A binder for this site on a CHY-type domain-containing protein had to satisfy two kinds of chemistry at once. Much of the surface was loop, where valine, leucine and isoleucine side chains that favor burial lay among hydroxyls, carboxylates and backbone groups that need hydrogen-bond partners if they give up their water. Every structure and outcome described here came from computation, and none was measured at the bench.

The target sequence was: MTSSTEYMTPQPTTVQDVSSVIKIKGQLVDTHTRCSHYHTDVDVIAIKFLCCPTYYYYPCFKCHQESNNHEAKRYPISTTNEKAVLCGNCYHEMTIQEYLDCNYSCPACEHPFNPGCRNHYQLYFQ

The starting minibinder, 86 residues long, was: NEDLQTMITFKVLRKFLRRVAREKNPSLEGIRVLIKLTREQIAENPAPLFQRMFKKLLRSLKKLEKKQKKRIKKMKKNGGGLGGNQ

The predicted pose of the binder on its target:
């Protein structure tokens, strides 16, 4: 009987991690995904919409509305295997659950997120 | 703004370069994808600033590719590294 109790080995970077470069669609005002609509220090979140390709992130709902001719279709809040939220400060991608659990700051770089986004999460998830 | 998007692309590729540079045994195929994406940016962005930025990134990636190729060749010569504890 063999057993292994060592789990702390980091995994190599995979092809899936780098298969496409993310793209930010919207009226950007800096390289931290701040847009013309929301650009305080804490406005660093960008999100995906289910109606769009998986490599597009939008700085806000209004950026999506302005960039597209279709109605927004949001990811269900129950989505488990899709990175749907981006930290614009460090470009860390996270699932919806990771975002909801992050206590208003990026789990990778610790930059604060706008707490108002949580109060209006239904604009971004359904 | 296309210049902001190009800067974001650069920062994302640089993030992946830094991650790869920290790994003891990075994926050779992963490094090659980063090289391909960086070459696409060089081809798409003729402005001298972007040329300098992406070409520097490409040089670093090719150095990592060469290092990893040598490591893999050495591991194969020595019996496959991870399984050689007999």
């Amino acid at each position: 009987m063999t057993s292994s109790t060592e789990y702390m080995t980091p995994q190599p970077t995979t092809v899936q991690d780098v298969s496409s470069v993310i793209k930010i669609k919207g009226q950007l005002v800096d390289t931290h995904t701040r847009c013309s609509h929301y650009h305080t220090d804490v406005d660093v979140i960008a999100i995906k919409f289910l109606c769009c390709p998986t490599y597009y992130y939008y700085p806000c709902f209004k950026c999506h509305q302005e960039s597209n001719n279709h109605e927004a279709k949001r990811y269900p809040i129950s989505t488990t295997n899709e990175k749907a939220v981006l930290c614009g400060n460090c470009y860390h991608e996270m699932t919806i659950q990771e975002y909801l659990d992050c206590n208003y700051s990026c789990p990778a770089c610790e930059h604060p997120f706008n707490p108002g986004c949580r109060n209006h999460y239904q604009l971004y998830f359904q | 703004n296309e210049d902001l998007q190009t800067m974001i692309t650069f920062k994302v590729l640089r993030k992946f370069l830094r991650r790869v540079a920290r790994e003891k045994n990075p994926s050779l195929e992963g490094i090659r994808v980063l090289i391909k994406l960086t070459r696409e940016q060089i081809a798409e962005n003729p402005a001298p600033l972007f040329q300098r930025m992406f070409k520097k990134l490409l040089r670093s990636l090719k150095k990592l590719e060469k290092k990893q190729k040598k490591r893999i060749k050495k591991m194969k010569k020595n019996g496959g590294g991870l399984g050689g504890n007999q």

Two binder helices formed the interface. Early in helix 1, Leu4, Gln5, Met7, Ile8, Lys11 and Val12 met a target surface that included Ile22, Ile24, Leu28, Thr31 and Tyr91. Farther along, binder Phe16 and Arg19, together with helix 2, faced the target segment from Thr13 to Val21. Each mutant was made from the best design so far, called the incumbent, and all replacements were in the binder.

The first mutant combined Ile8 to Glu, Leu13 to Val and Glu29 to Ile, and was predicted to bind far worse. Ile8 had nestled against target Ile24, Thr31 and Tyr91, Glu29 had rested on target Val15, and Leu13 had no consistent partner. The mutant could not be placed reliably. A carboxylate in the largely nonpolar surroundings of position 8 was a plausible cause, although the three effects could not be separated.

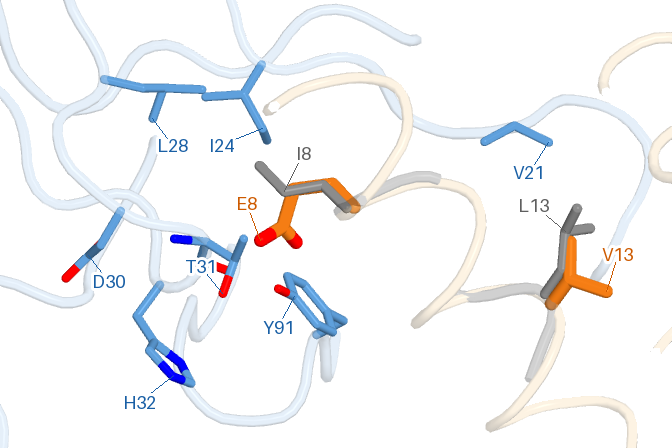
Ile8 to Glu and Leu13 to Val are overlaid on the earlier pose, with old side chains gray, new ones orange, and target residues including Val21, Ile24, Thr31 and Tyr91 blue. Only one of the repeated predictions is pictured each time, with dashes for its possible hydrogen bonds; the text counts only contacts that most of the models share.

Leu4 to Pro, Lys11 to Arg and Gly30 to Gln together were predicted to be strongly deleterious. Leu4 had lain against target Leu28, Val29 and Asp30, Lys11 had hydrogen-bonded to target Thr31, and Gly30 had only grazed the surface. No dependable binding mode remained. Proline lacks the amide hydrogen used in helical bonding and may have distorted helix 1, but either companion could also have contributed.

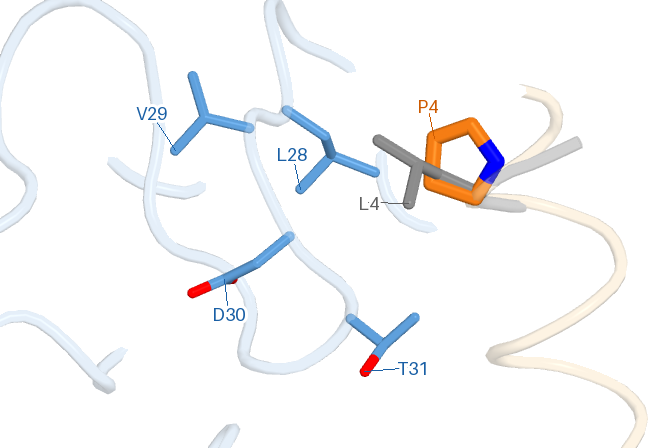
Leu4 to Pro is overlaid on the earlier pose beside target Leu28, Val29, Asp30 and Thr31.

With Ile8 to Ala, Leu13 to Glu and Arg19 to Val, predicted affinity decreased sharply. Arg19 had made a salt bridge to target Asp17 and a hydrogen bond to target Thr13, neither of which a valine side chain can form, while alanine offered less nonpolar bulk than Ile8. Losses at two separate points on helix 1 may explain why the binder's placement became uncertain.

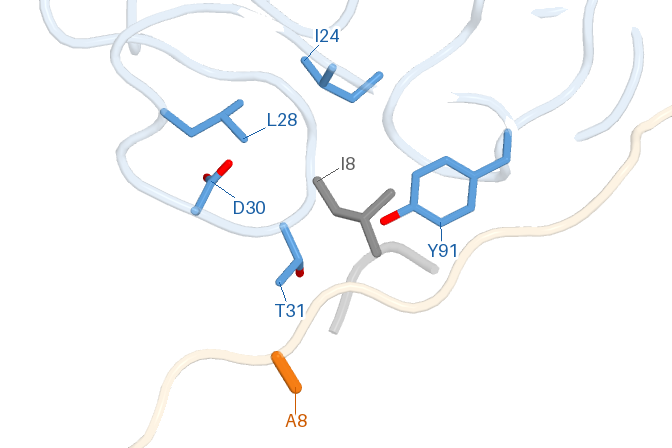
Ile8 to Ala is overlaid on the earlier pose near target Ile24, Thr31 and Tyr91.

Val33 to Arg, in helix 2, was predicted to be neutral. Valine had touched target Val15 and Val18, whereas arginine reached target Ser19 and hydrogen-bonded to its backbone. Binder Asn1 also gained a bond to the backbone of target Gly26. The new polar contacts seemed only to offset the lost packing, and the replacement was not kept.

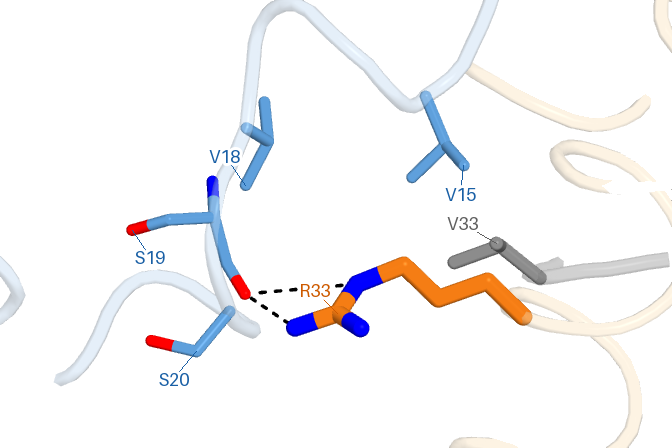
Val33 to Arg is shown with target Val15, Val18, Ser19 and Ser20.

Leu4 to Tyr left predicted affinity essentially unchanged. Tyrosine retained the contacts with target Leu28, Val29 and Asp30 and added a hydrogen bond to the Val29 backbone, while binder Gln5 lost its contact with target Lys23. There was apparently room for a ring here, but an extra hydrogen bond need not bring a net gain. Leucine stayed.

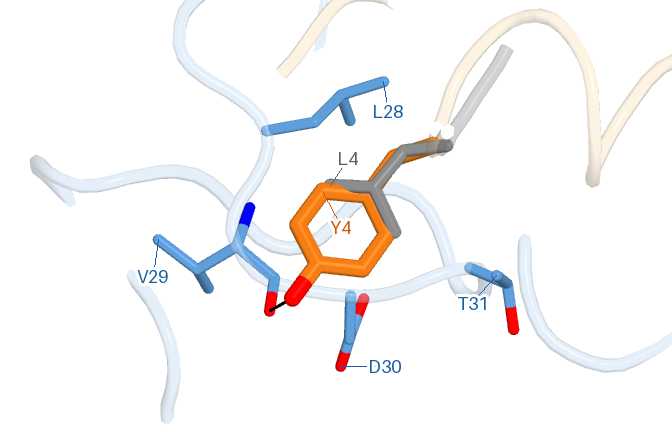
Leu4 to Tyr is shown with target Leu28, Val29, Asp30 and Thr31.

A mutant carrying Arg19 to Asn, Val20 to Asn and Leu37 to Met was predicted to bind worse, and its position on the target was unresolved. Leu37 had leaned on target Val21, while Val20 had no regular contact. Asparagine is short and uncharged, so loss of the salt bridge from Arg19 to target Asp17 was one reasonable suspect.

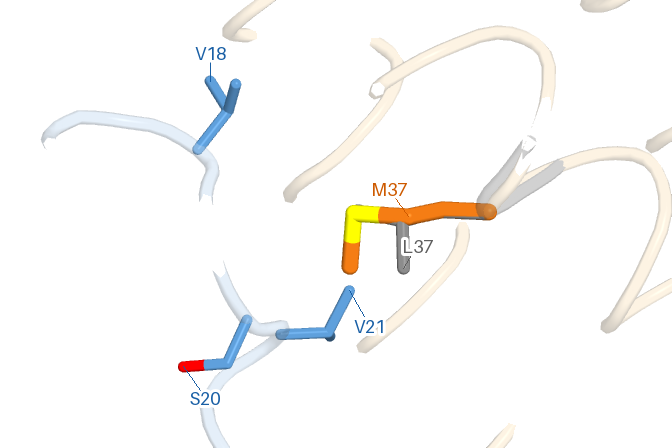
Leu37 to Met is overlaid on the earlier pose near target Val18, Ser20 and Val21.

The combination of Leu4 to Lys, Lys11 to Asp and Glu29 to Leu was predicted to weaken binding greatly. No trustworthy arrangement emerged. Besides its hydrogen bond, Lys11 had laid its long side chain against target Thr31 and Tyr91, a role that a short carboxylate would probably fill poorly. The new charge beside target Leu28 at position 4 was another possible cost.

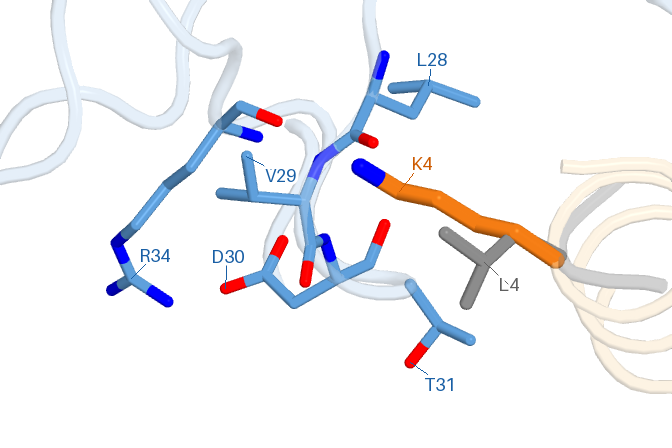
Leu4 to Lys is overlaid on the earlier pose near target Leu28, Val29, Asp30 and Arg34.

Leu4 to His, Val20 to Leu and Glu23 to His were jointly predicted to impair binding severely. Of the original residues, only Leu4 had been well engaged, with Glu23 merely brushing target Thr13 from the loop after helix 1. The modelled complex was too uncertain for its contacts to explain the loss.

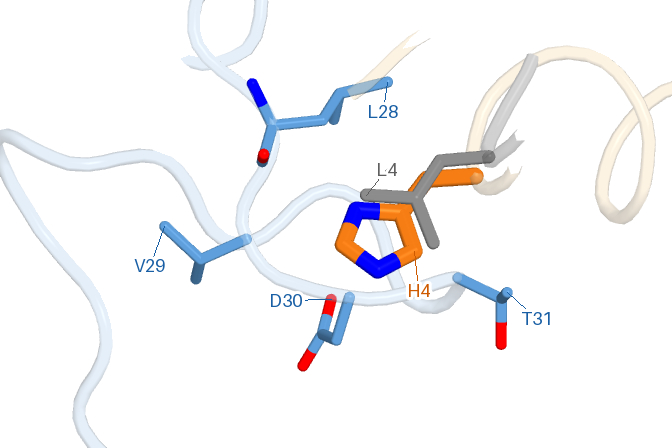
Leu4 to His is shown with target Leu28, Val29, Asp30 and Thr31.

Ile8 to Asp, made alone, was predicted to be highly deleterious. Exchanging the hydrocarbon that met target Ile24, Thr31 and Tyr91 for a carboxylate was enough to leave the binder without a credible placement. Aspartate is costly to strip of water and is a poor helix former. The likely lesson, consistent with the earlier glutamate and alanine mutants, was that position 8 needed nonpolar bulk.

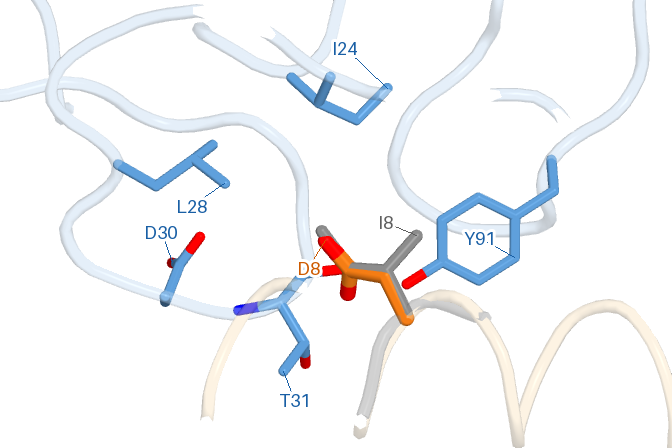
Ile8 to Asp is overlaid on the earlier pose near target Ile24, Thr31 and Tyr91.

Gly30 to Val was predicted to strengthen binding. Glycine had scarcely reached target Val15 and Val18 from helix 2, but valine settled against both, as well as Thr13 and Thr14. Binder Phe16 also gained contact with target Thr13. The compact side chain probably filled a vacant space and buried nonpolar surface. This mutant displaced the starting design as the incumbent.

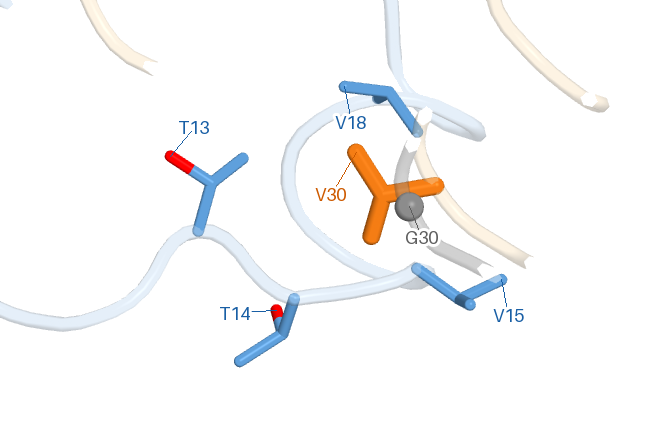
Gly30 to Val is shown with target Thr13, Thr14, Val15 and Val18.

When Lys11 to Ser, Lys15 to Leu and Val33 to Gly were introduced, predicted affinity decreased steeply. Lys11 had hydrogen-bonded to target Thr31, Lys15 had bonded to the backbone of target Tyr91, and Val33 had covered target Val18. Removing both amines and placing a flexible glycine in helix 2 may have loosened both helices' hold, and no well-defined complex was found.

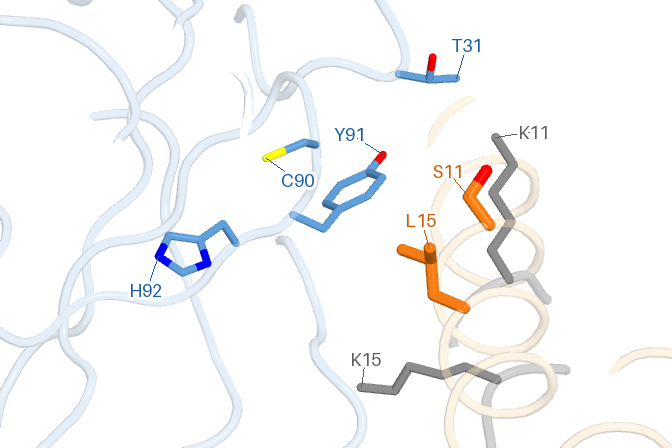
Lys11 to Ser and Lys15 to Leu are shown with target Thr31, Cys90, Tyr91 and His92.

The single replacement Glu29 to Tyr was predicted to weaken binding greatly. Tyrosine still rested on target Val15, but binder Val12 lost contact with target Ile22, and binder Phe16 with target Thr13. A bulky ring on helix 2 may therefore have disturbed the seating of helix 1, a cost that the local contact alone would not have revealed.

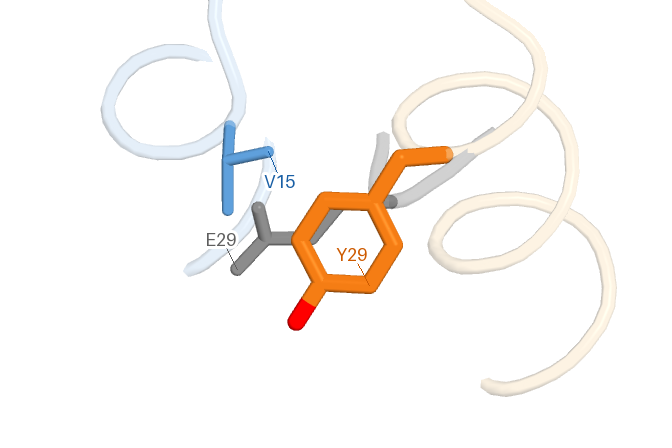
Glu29 to Tyr is shown with target Val15.

Phe16 to Asn, Leu82 to Lys and Gly83 to Asn together were predicted to be beneficial. Phe16 had touched target Thr13, Asp17 and Val18, of which asparagine kept only Val18. Binder Lys15 lost its bond to the target Tyr91 backbone, and binder Leu37 its contact with target Val21. Positions 82 and 83, in helix 3 and the loop beyond, had no lasting target contact before or after. The contacts did not explain the gain, and no single replacement could be credited. All three joined Val30 in the new incumbent.

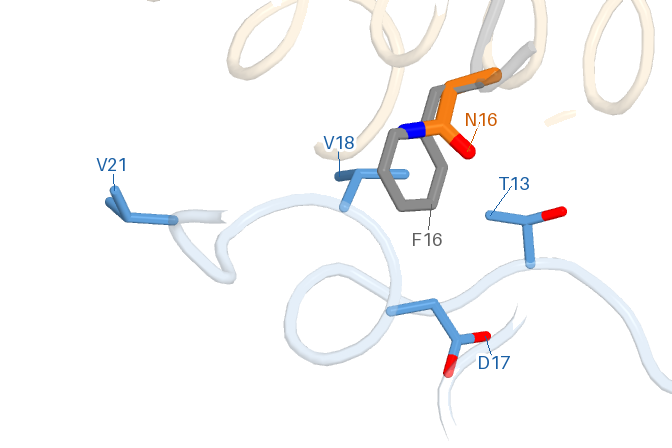
Phe16 to Asn is shown with target Thr13, Asp17, Val18 and Val21.

A mutant with Leu4 to Arg, Asn16 to Asp and Leu37 to Met was predicted to bind much worse. It had no convincing placement, so any explanation rested on the incumbent's geometry. Aspartate at position 16 might have been repelled by target Asp17, and arginine might have substituted poorly for leucine against target Leu28 and Val29.

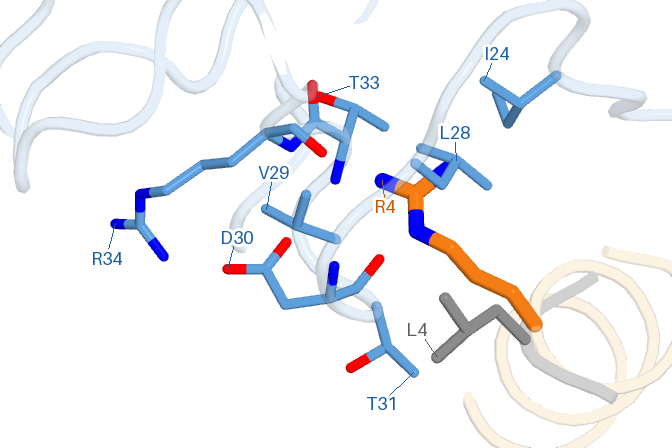
Leu4 to Arg is overlaid on the earlier pose near target Leu28, Val29, Asp30 and Arg34.

Leu4 to Val, Lys15 to Met and Glu29 to Ile were together predicted to impair binding. The binder adopted a different pose, in which Val4 retained only target Asp30 and Ile29 no longer held target Val15. Lys15 had been hydrogen-bonded to the backbone of target Cys90, whereas methionine lay among target Ile22, Leu86, Tyr91 and Glu93. That new packing apparently failed to compensate for what was given up.

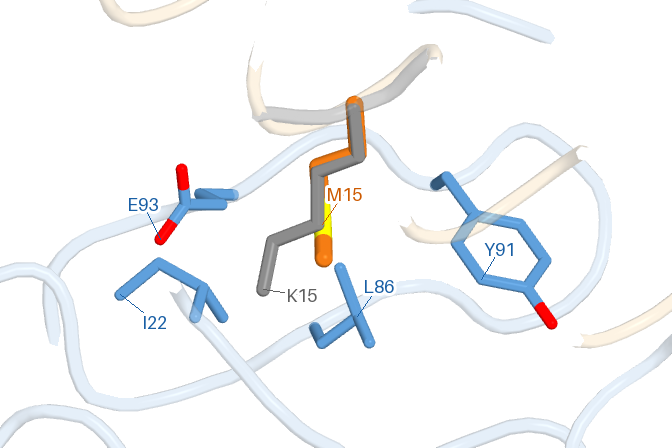
Lys15 to Met is shown with target Ile22, Leu86, Tyr91 and Glu93, the old binder overlaid on the new pose.

With Leu37 to Lys, predicted affinity increased. Leucine had by then been only skimming target Val18, whereas lysine lay against target Ser19, and binder Lys15 recovered its bond to the target Tyr91 backbone. A flexible side chain with a charged tip may have suited this polar spot better than an underused leucine. Lys37 was carried forward in the new incumbent.

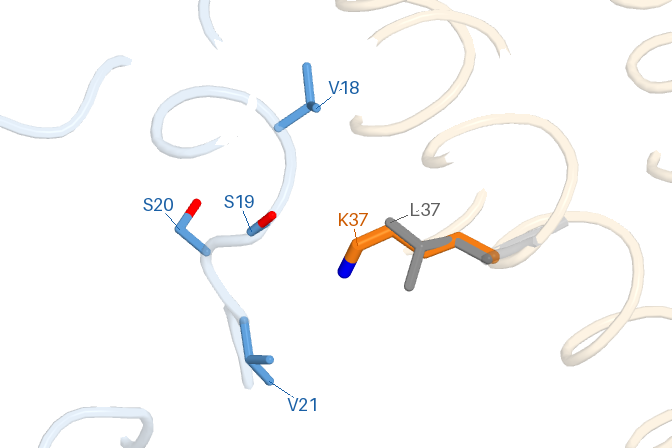
Leu37 to Lys is shown with target Val18, Ser19, Ser20 and Val21.

Gln5 to Phe, early in helix 1, was predicted to be deleterious. Glutamine had hydrogen-bonded to the backbone of target Ile22 and Ile24 while lying against Lys23, but phenylalanine simply touched Ile24. An amide can both donate and accept hydrogen bonds, so the ring probably left those backbone groups without their partner.

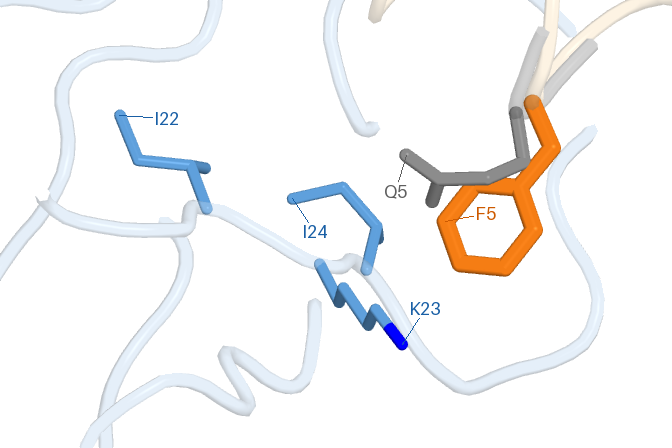
Gln5 to Phe is shown with target Ile22, Lys23 and Ile24.

Glu29 to Phe was predicted to weaken binding. Although more hydrophobic than glutamate, phenylalanine made only glancing contact with target Val15. Taken with the tyrosine result, this suggested that aromatic rings fitted poorly here, even beside a nonpolar target residue.

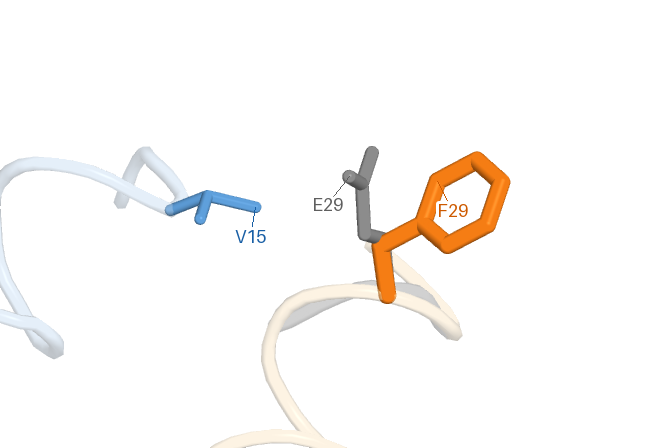
Glu29 to Phe is shown with target Val15.

Glu29 to Gln was predicted to be neutral, and the incumbent stood. Glutamine, close to glutamate in shape but uncharged, preserved the contact with target Val15. Shape or polarity therefore seemed to matter more at this position than negative charge.

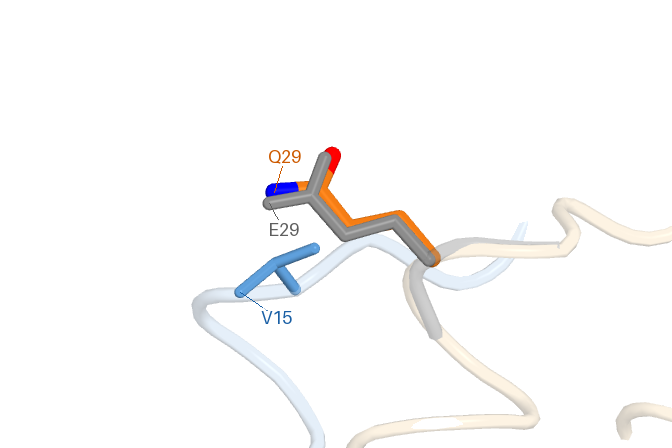
Glu29 to Gln is shown with target Val15.

The best design overall carried Gly30 to Val, Phe16 to Asn, Leu82 to Lys, Gly83 to Asn and Leu37 to Lys. It was predicted to bind far better than the starting design, and its interface was modelled with confidence.

Its sequence was: NEDLQTMITFKVLRKNLRRVAREKNPSLEVIRVLIKKTREQIAENPAPLFQRMFKKLLRSLKKLEKKQKKRIKKMKKNGGGKNGNQ

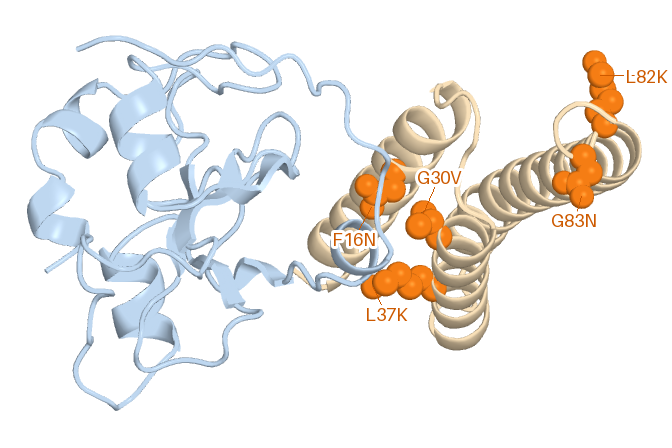
The whole final complex is shown with the target pale blue, the binder pale orange and side chains that differ from the start as orange spheres.

On helix 1, the predictions favored nonpolar packing flanked by well-placed polar groups. The clearest cases were a bulky hydrophobic residue at position 8, against target Thr31 and Tyr91, and an amide at position 5 for the backbone of target Ile22 and Ile24. Position 4 accepted leucine or tyrosine. Lys11, Lys15 and Arg19 supplied long, basic side chains to target Thr31, Tyr91 and Asp17 respectively, although they were only ever replaced alongside other residues. Position 16 did not require a ring, and in the final model the binder's loop residue Glu23 hydrogen-bonded to target Thr13.

On helix 2, the predictions favored valine at position 30 against target Val15 and Val18, with binder Val33 and Leu34 also covering Val18, though arginine was tolerated at 33. They preferred lysine at 37 beside target Ser19, and glutamate or glutamine at 29. The choices to avoid were an acid at position 8, aromatic rings at 5 or 29 and, less certainly, replacements that stripped helix 1 of its basic contacts.